# Side-chain swaps in a nanobody against a DUF2249 protein

Our target was a DUF2249 domain-containing protein from unclassified Gammaproteobacteria: MRAKEITLDACDLEPPEPYELATAALKNLQPGEYVRLLIPRQPRILYPWLAEHSFMATTRRINDELFEIFIWAGHDTDTGSEINHMLK

Here is the starting nanobody, numbered sequentially along its chain: QVQLVESGGGLVQTGGSLRLSCAASGRSFFDLLMGWFRQAPGKEREFVSSILVVLRRTFYANSVKGRFTISRDNAKNTVYLQMNSLKAEDTAVYYCAAGIFVSPYTPNPDNYDYWGQGTQVTVSS

Computed backbone of the complex, before any changes:
Amino acid sequence: MRAKEITLDACDLEPPEPYELATAALKNLQPGEYVRLLIPRQPRILYPWLAEHSFMATTRRINDELFEIFIWAGHDTDTGSEINHMLK
Amino acid sequence: QVQLVESGGGLVQTGGSLRLSCAASGRSFFDLLMGWFRQAPGKEREFVSSILVVLRRTFYANSVKGRFTISRDNAKNTVYLQMNSLKAEDTAVYYCAAGIFVSPYTPNPDNYDYWGQGTQVTVSS
């Protein structure tokens, strides 16, 4: 996989800290980069923000206490294709 | 495309102070995680301090707590390490680093993808 992961481990953070980390990382996301957010519950306020700012996301439930959210710029189709392939 | 440039190193007497600067260019993920590491001759690189900028959280190695302070000037895209009460054991090359793995606990150098070239700090009697 040529895309570069920025891993945000938010499992021990309290709201709104996971949202603050994710949005800060995404505001400066570069071509060929994506965010992998680790979080114990799905972040309700993040998904509307992603849609508003043209980010794509796919969420994978690892277990009852851990979700992975993969987030990339909607216009970065090469990165999006790599993520979708990885998650098949 | 990320460049980290340290400055502010030099020779100082025991008990003295220095302020290191790390100027970042090429991108602004430095709003997330920045750290300082150091390496003395013949030793492994060791964690000194880090800052989770957006969360305003700072972390210090036990050997520097109370003597060193990490801070950030967002307007200048620059991270600082204020080093007070310097000791001979603080003599090392100091490296600025930026992390691609962001968590509250960041002492592992393998979690940092971008490094400066280092600045020498020498503490003499």

Nothing was measured at the bench; every structure and every effect on binding was computed.

## D31N+L55A+I100L+Y114E

The predicted binding call for D31N+L55A+I100L+Y114E was a large loss against the template, our best design so far. No reliable pose emerged. Binder Leu55 had rested against target Leu13 and Glu17, and binder Tyr114 had hydrogen-bonded to target Lys4, but with four swaps we could not assign blame.

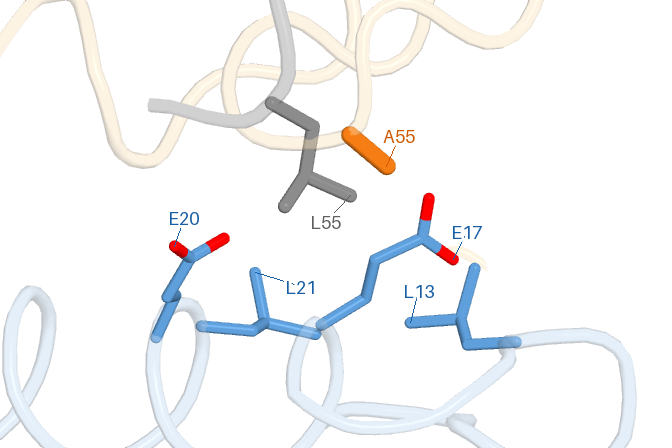
L55A near target Leu13 and Glu17, with the old side chain gray, the new one orange and target residues blue. Dashes in these pictures mark polar contacts in a single prediction; the text follows the consensus of the predictions, so the two can differ.

## S28T+D31T+L32R

The binder bearing S28T+D31T+L32R fell far short of the template in the prediction, with no dependable placement. In CDR1, Ser28 had hydrogen-bonded to target Asn28, and Leu32 had covered target Ala24 and Ala25. A long, charged arginine may have suited that nonpolar patch poorly.

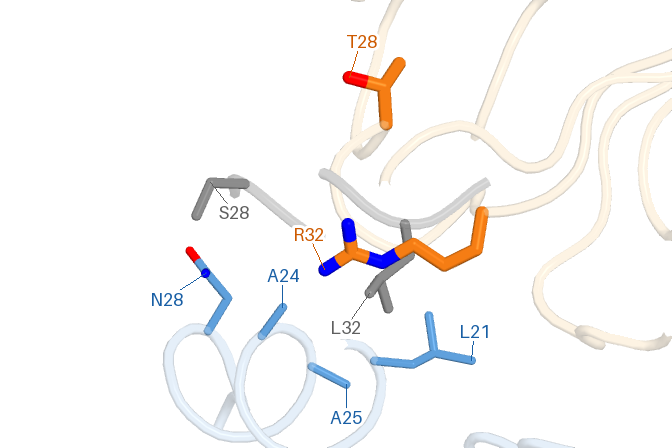
L32R and S28T beside target Ala24, Ala25 and Asn28.

## I100L

Once I100L was made, the binder was predicted to grip far more tightly, and it became the template. This CDR3 position kept its backbone hydrogen bond with target Thr7 and now also packed against target Lys4 and Ile6. Leucine branches one carbon farther out than isoleucine, which probably helped it reach along that strand.

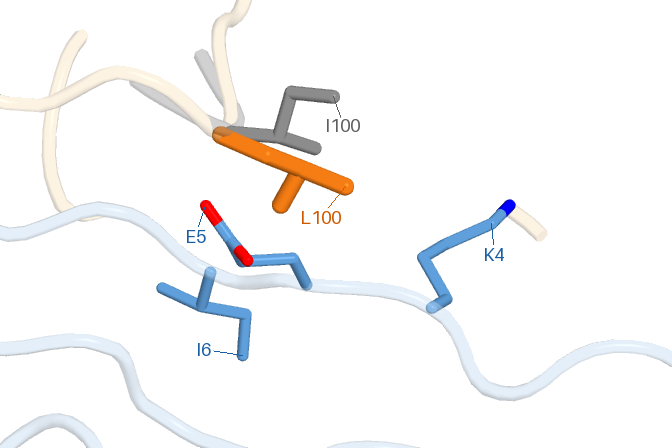
I100L alongside target Lys4, Glu5 and Ile6.

## F30M+L52F+R57N

For F30M+L52F+R57N, the computed verdict was a heavy loss, without a credible pose. Binder Phe30 had made no steady contact, and Leu52 only grazed target Leu21. Arg57 in CDR2, however, had formed a salt bridge with target Glu17, which neutral asparagine could not replace.

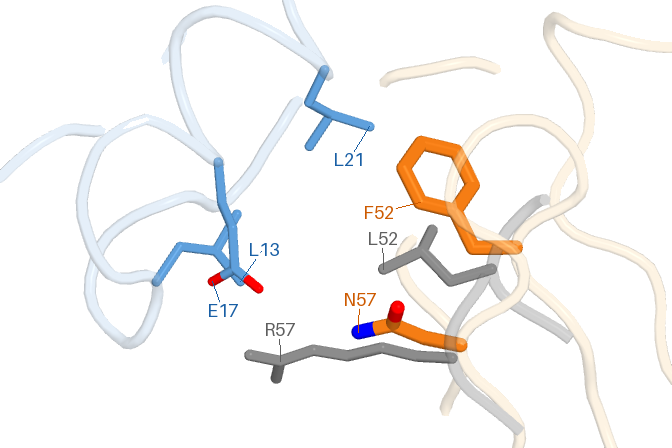
R57N and L52F laid onto the earlier pose, near target Leu13, Glu17 and Leu21.

## F30W+R57S

The F30W+R57S binder badly underperformed the template in the model, and its placement was uncertain. Again the charge facing target Glu17 was gone. That made binder Arg57 a suspect, although position 30 had changed both times too.

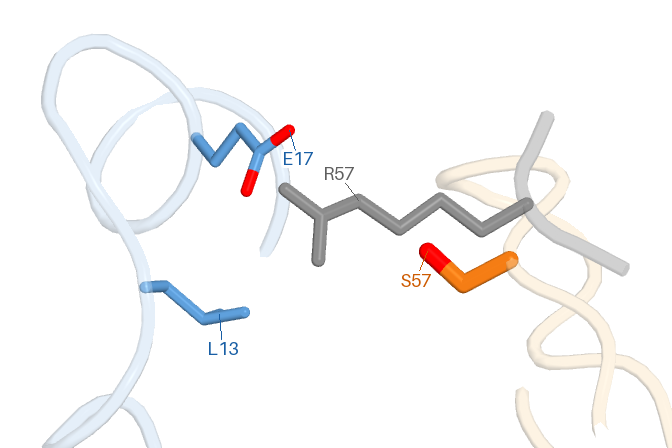
R57S opposite target Leu13 and Glu17.

## R27F+L32Y+F101I

With R27F+L32Y+F101I, the expected grip was far looser, and no clear pose formed. Binder Arg27 had paired with target Glu33 and hydrogen-bonded to the backbone of target Asn28; phenylalanine could do neither. The binder's contacts from Leu32 to Ala25 and Phe101 to Thr7 were also at stake.

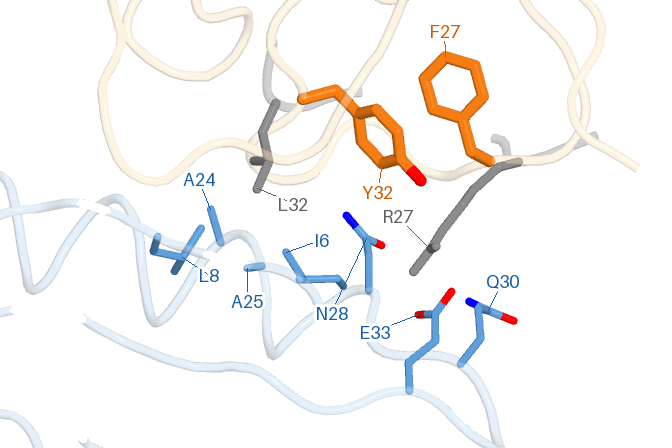
R27F and L32Y laid onto the earlier pose, near target Ala25, Asn28 and Glu33.

## L55G

The predicted call for L55G was a large loss. Here a single swap was enough to leave the pose unresolved. Binder Leu55 had nestled against target Leu13, Glu17 and Glu20. Glycine removed that greasy bulk and may have loosened CDR2, so the alanine in our first trial looked suspect as well.

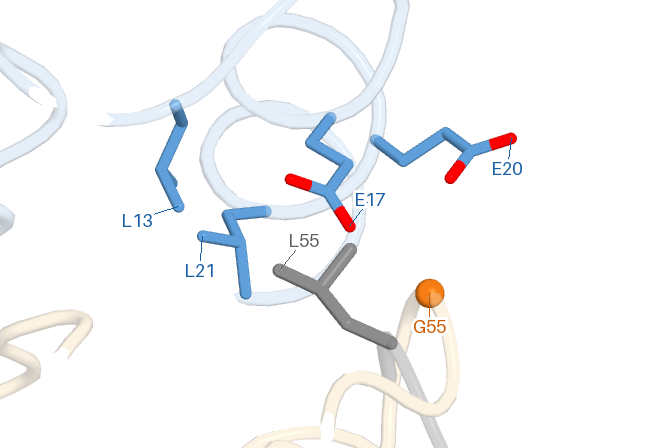
L55G facing target Leu13, Glu17 and Glu20.

## R27K+V54M+L100I+S103Y

The binder carrying R27K+V54M+L100I+S103Y was modelled as far weaker than the template, with no trustworthy pose. It undid our helpful Leu100 and shortened the charged side chain facing target Glu33. It also added bulk where binder Val54 had met target Leu21 and Ala24, and Ser103 had met target Asp9.

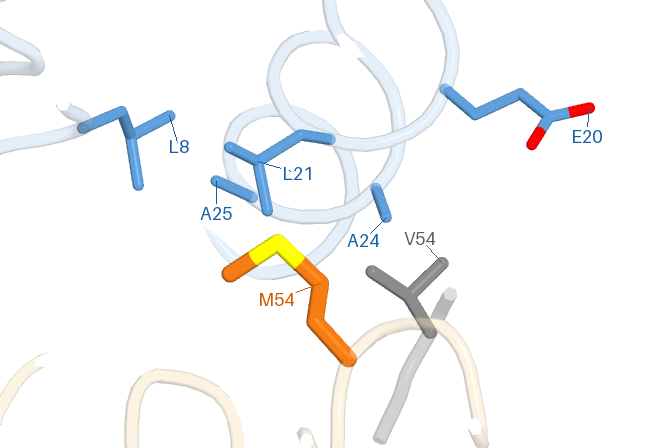
V54M beside target Glu20, Leu21 and Ala24.

## F101V+P104K

After F101V+P104K, the predicted grip was looser. Binder Val101 still touched target Thr7, as phenylalanine had. But where Pro104 had packed against target Leu13, lysine merely brushed target Asp12. Apparently a nearby opposite charge did not make up for what was lost.

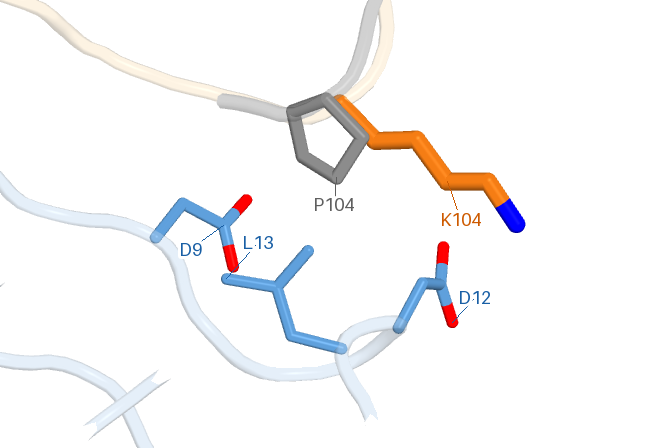
P104K near target Asp9, Asp12 and Leu13.

## F29Y+L52W

The computed call for F29Y+L52W was a steep loss. Binder position 29 had no steady contact before or after. Trp52 reached target Leu13, while binder Pro104 lost its hold on that same residue. The big indole may have crowded out an existing contact.

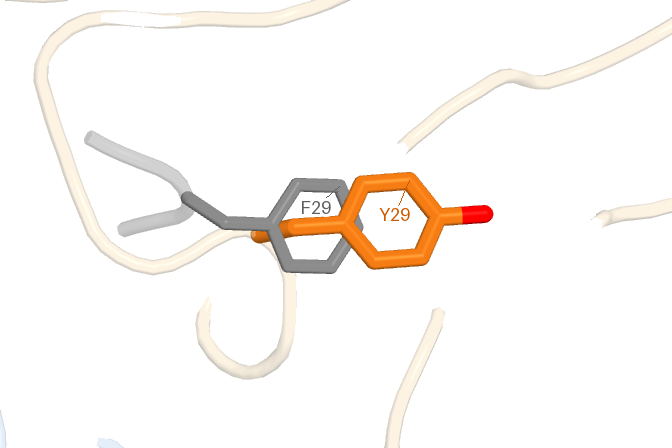
F29Y, with no target residue close enough to draw.

## V54A+S103G+P104T

The V54A+S103G+P104T binder trailed the template by a wide predicted margin. Its Ala54 kept target Leu21 but lost Ala24, Gly103 scarcely reached target Asp9, and Thr104 only skimmed target Asp12 and Leu13. Packing thinned at all three positions, which plausibly added up.

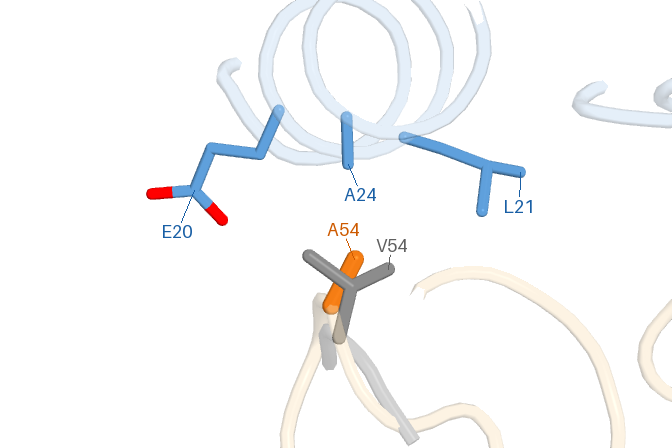
V54A near target Glu20, Leu21 and Ala24.

## R27H+V102L+Y114R

Once R27H+V102L+Y114R was in place, the modelled grip was far weaker and the pose unreliable. Binder Val102 had made backbone hydrogen bonds with target Thr7 and Asp9 while packing against Leu8 and Leu21. Leucine might have disturbed that strand pairing. Histidine also put the bridge to target Glu33 at risk, and Arg114 brought a positive charge near target Lys4.

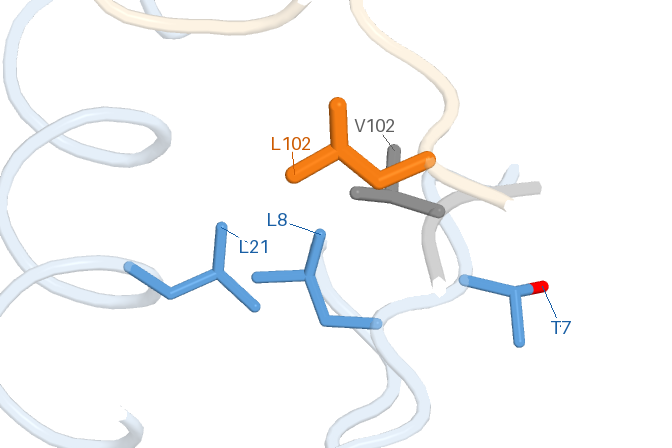
V102L among target Thr7, Leu8 and Leu21.

## L32D+L55P+L100A+P104W

The prediction for L32D+L55P+L100A+P104W was a severe loss, with no settled pose. Three binder leucines went at once, those contacting target Ala25, Leu13 and Ile6, and tryptophan replaced the compact Pro104. Stripping so much nonpolar packing was a likely cause.

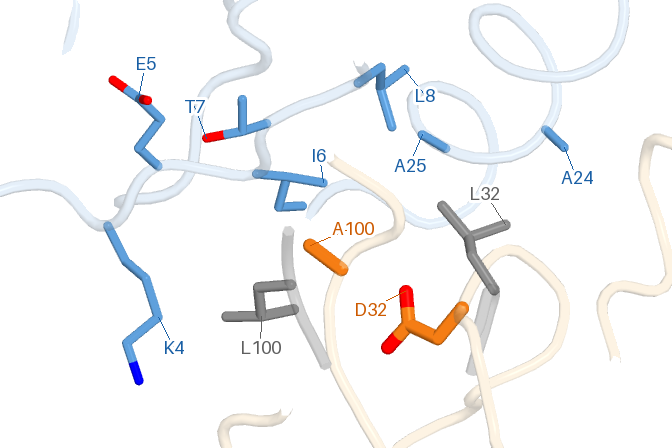
L100A and L32D laid onto the earlier pose, near target Lys4, Ile6 and Ala25.

## V54A

The binder bearing V54A alone was predicted to perform like the template, which stayed in place. Alanine again kept target Leu21 and gave up Ala24. So that contact seemed dispensable, and the earlier triple's loss probably needed the swaps at 103 or 104.

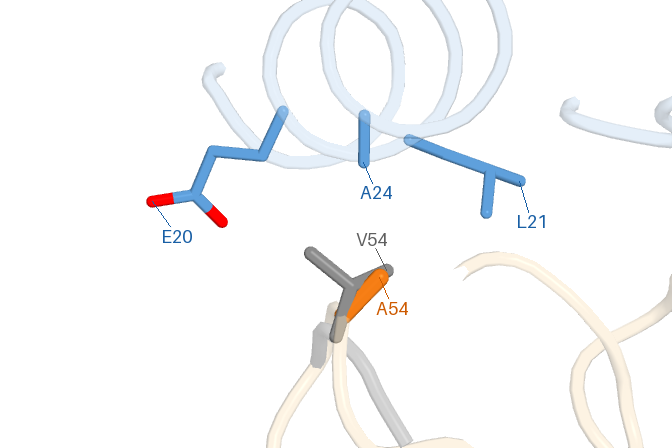
V54A against target Glu20, Leu21 and Ala24.

## F30G+D31G+L33Q

With F30G+D31G+L33Q, the binder was expected to grip more tightly, giving us a new template. None of these CDR1 positions had made steady contact. Now Gly30 lightly touched target Asn28, and Gly31 brushed target Leu21, Ala24, Ala25 and Asn28; Gln33 still made no steady contact. Perhaps the glycines let the loop settle closer to the helix.

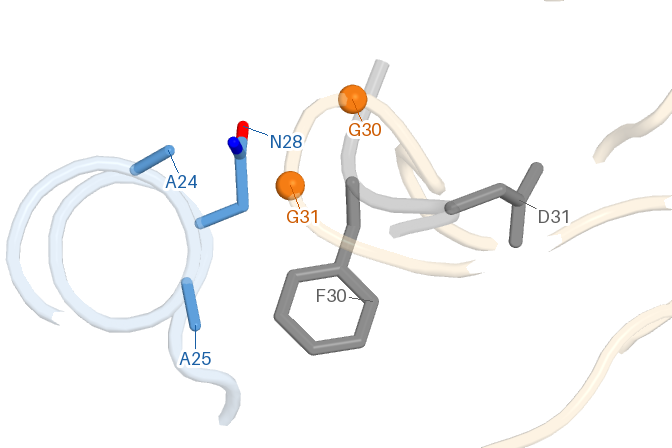
D31G and F30G near target Ala24, Ala25 and Asn28, with the old binder laid onto the new pose.

## G30L

The predicted call for G30L was no real change, so we kept glycine. Leucine grazed target Ala24 instead of Asn28. Elsewhere, gains such as a hydrogen bond from binder Ser103 to target Asp9 came with losses such as the one from binder Ser28 to target Asn28. Evidently position 30 did not have to be tiny.

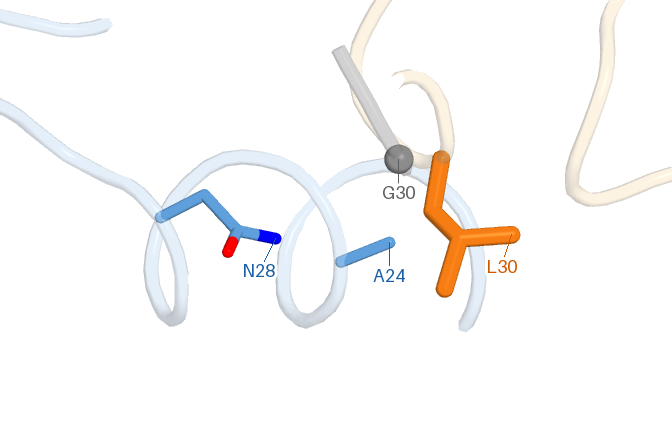
G30L beside target Ala24 and Asn28.

## L52I+V54A+S103G+P104T

The binder bearing L52I+V54A+S103G+P104T outperformed the template in the prediction and replaced it. Its Thr104 packed against target Asp12 as well as Leu13, while binder Leu32 gained target Ile6 and Leu55 gained target Glu20. Ile52, Ala54 and Gly103 made only light contact.

Remember that three of these swaps had lost heavily together. The difference could have come from Ile52, the remodelled CDR1, or both.

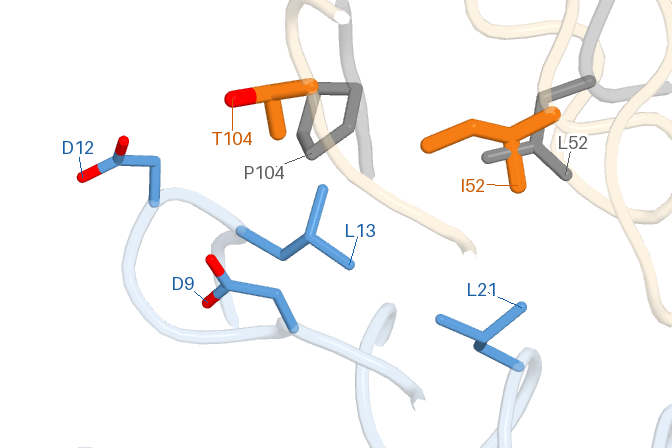
P104T and L52I near target Asp12, Leu13 and Leu21.

## F101L+N111E

Once F101L+N111E was made, the predicted grip tightened, and this became the template. Binder Leu101 kept target Thr7, and position 111 still had no steady contact, so the local contacts did not explain the gain. Elsewhere, binder Tyr114 regained its hydrogen bond to target Lys4, Ala54 packed against target Leu21, and Thr104 traded target Asp12 and Leu13 for Asp9. Binder Leu32 let go of Ile6.

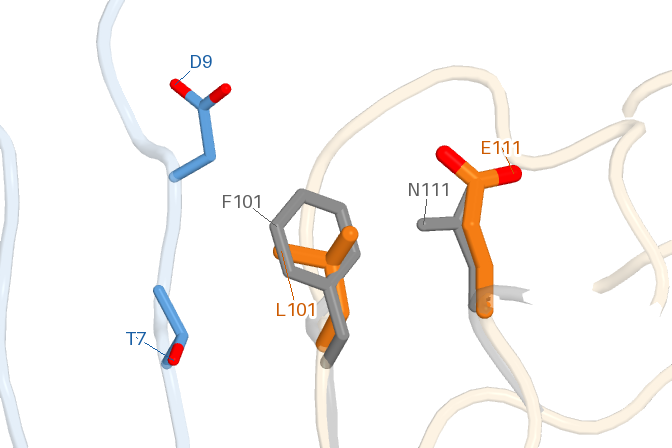
F101L and N111E, with target Thr7 and Asp9.

## R27M+S28A+R57F+L100F

The computed call for R27M+S28A+R57F+L100F was a large loss, without a convincing pose. These swaps removed the salt bridges to target Glu33 and Glu17, along with the serine hydroxyl that bonded to target Asn28. They also put a ring where Leu100 had fitted against target Lys4 and Ile6.

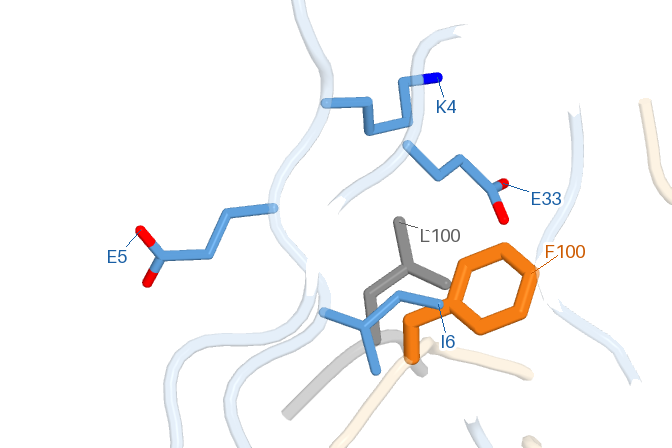
L100F laid onto the earlier pose, near target Lys4 and Ile6.

## What this target wants

The best design overall carried F30G+D31G+L33Q+L52I+V54A+I100L+F101L+S103G+P104T+N111E. It was predicted to bind far better than the start, with a confidently modelled interface.

Its sequence was: QVQLVESGGGLVQTGGSLRLSCAASGRSFGGLQMGWFRQAPGKEREFVSSIIVALRRTFYANSVKGRFTISRDNAKNTVYLQMNSLKAEDTAVYYCAAGLLVGTYTPNPDEYDYWGQGTQVTVSS

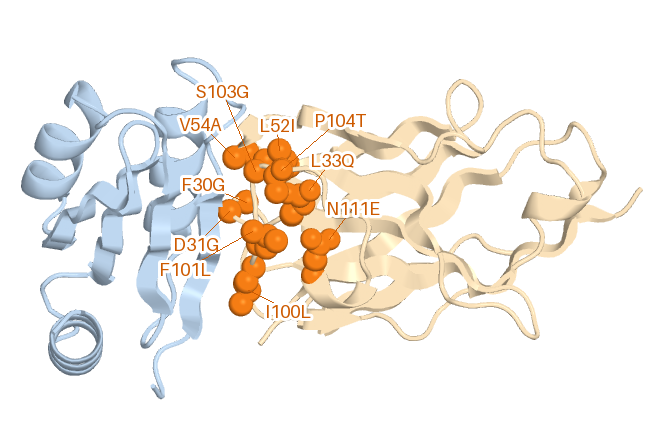
The final complex, with the target pale blue, the binder pale orange and side chains that differ from the start as orange spheres.

So what did the predictions favor? First, CDR3 running along the target's strand, with binder positions 100 and 102 making backbone hydrogen bonds to Thr7 and Asp9. Leucine at 100, against target Lys4 and Ile6, was our clearest single gain, and Val102 covered target Leu8. Second, they favored leucine at binder position 55, against target Leu13 and Glu17, where glycine alone was very costly.

Around that core, they favored binder Arg27 and Arg57 facing target Glu33 and Glu17, with Ser28 and Tyr114 hydrogen-bonding to target Asn28 and Lys4. Every variant replacing one of these lost, though none was changed alone. Binder positions 30 and 54 were more forgiving, and Gly103 with Thr104 depended on context.

The predictions argued against trimming Leu55 or Leu100 and against giving up either salt bridge. More tentatively, since these swaps always came with others, they argued against aromatic bulk at binder position 52 and charge at position 32.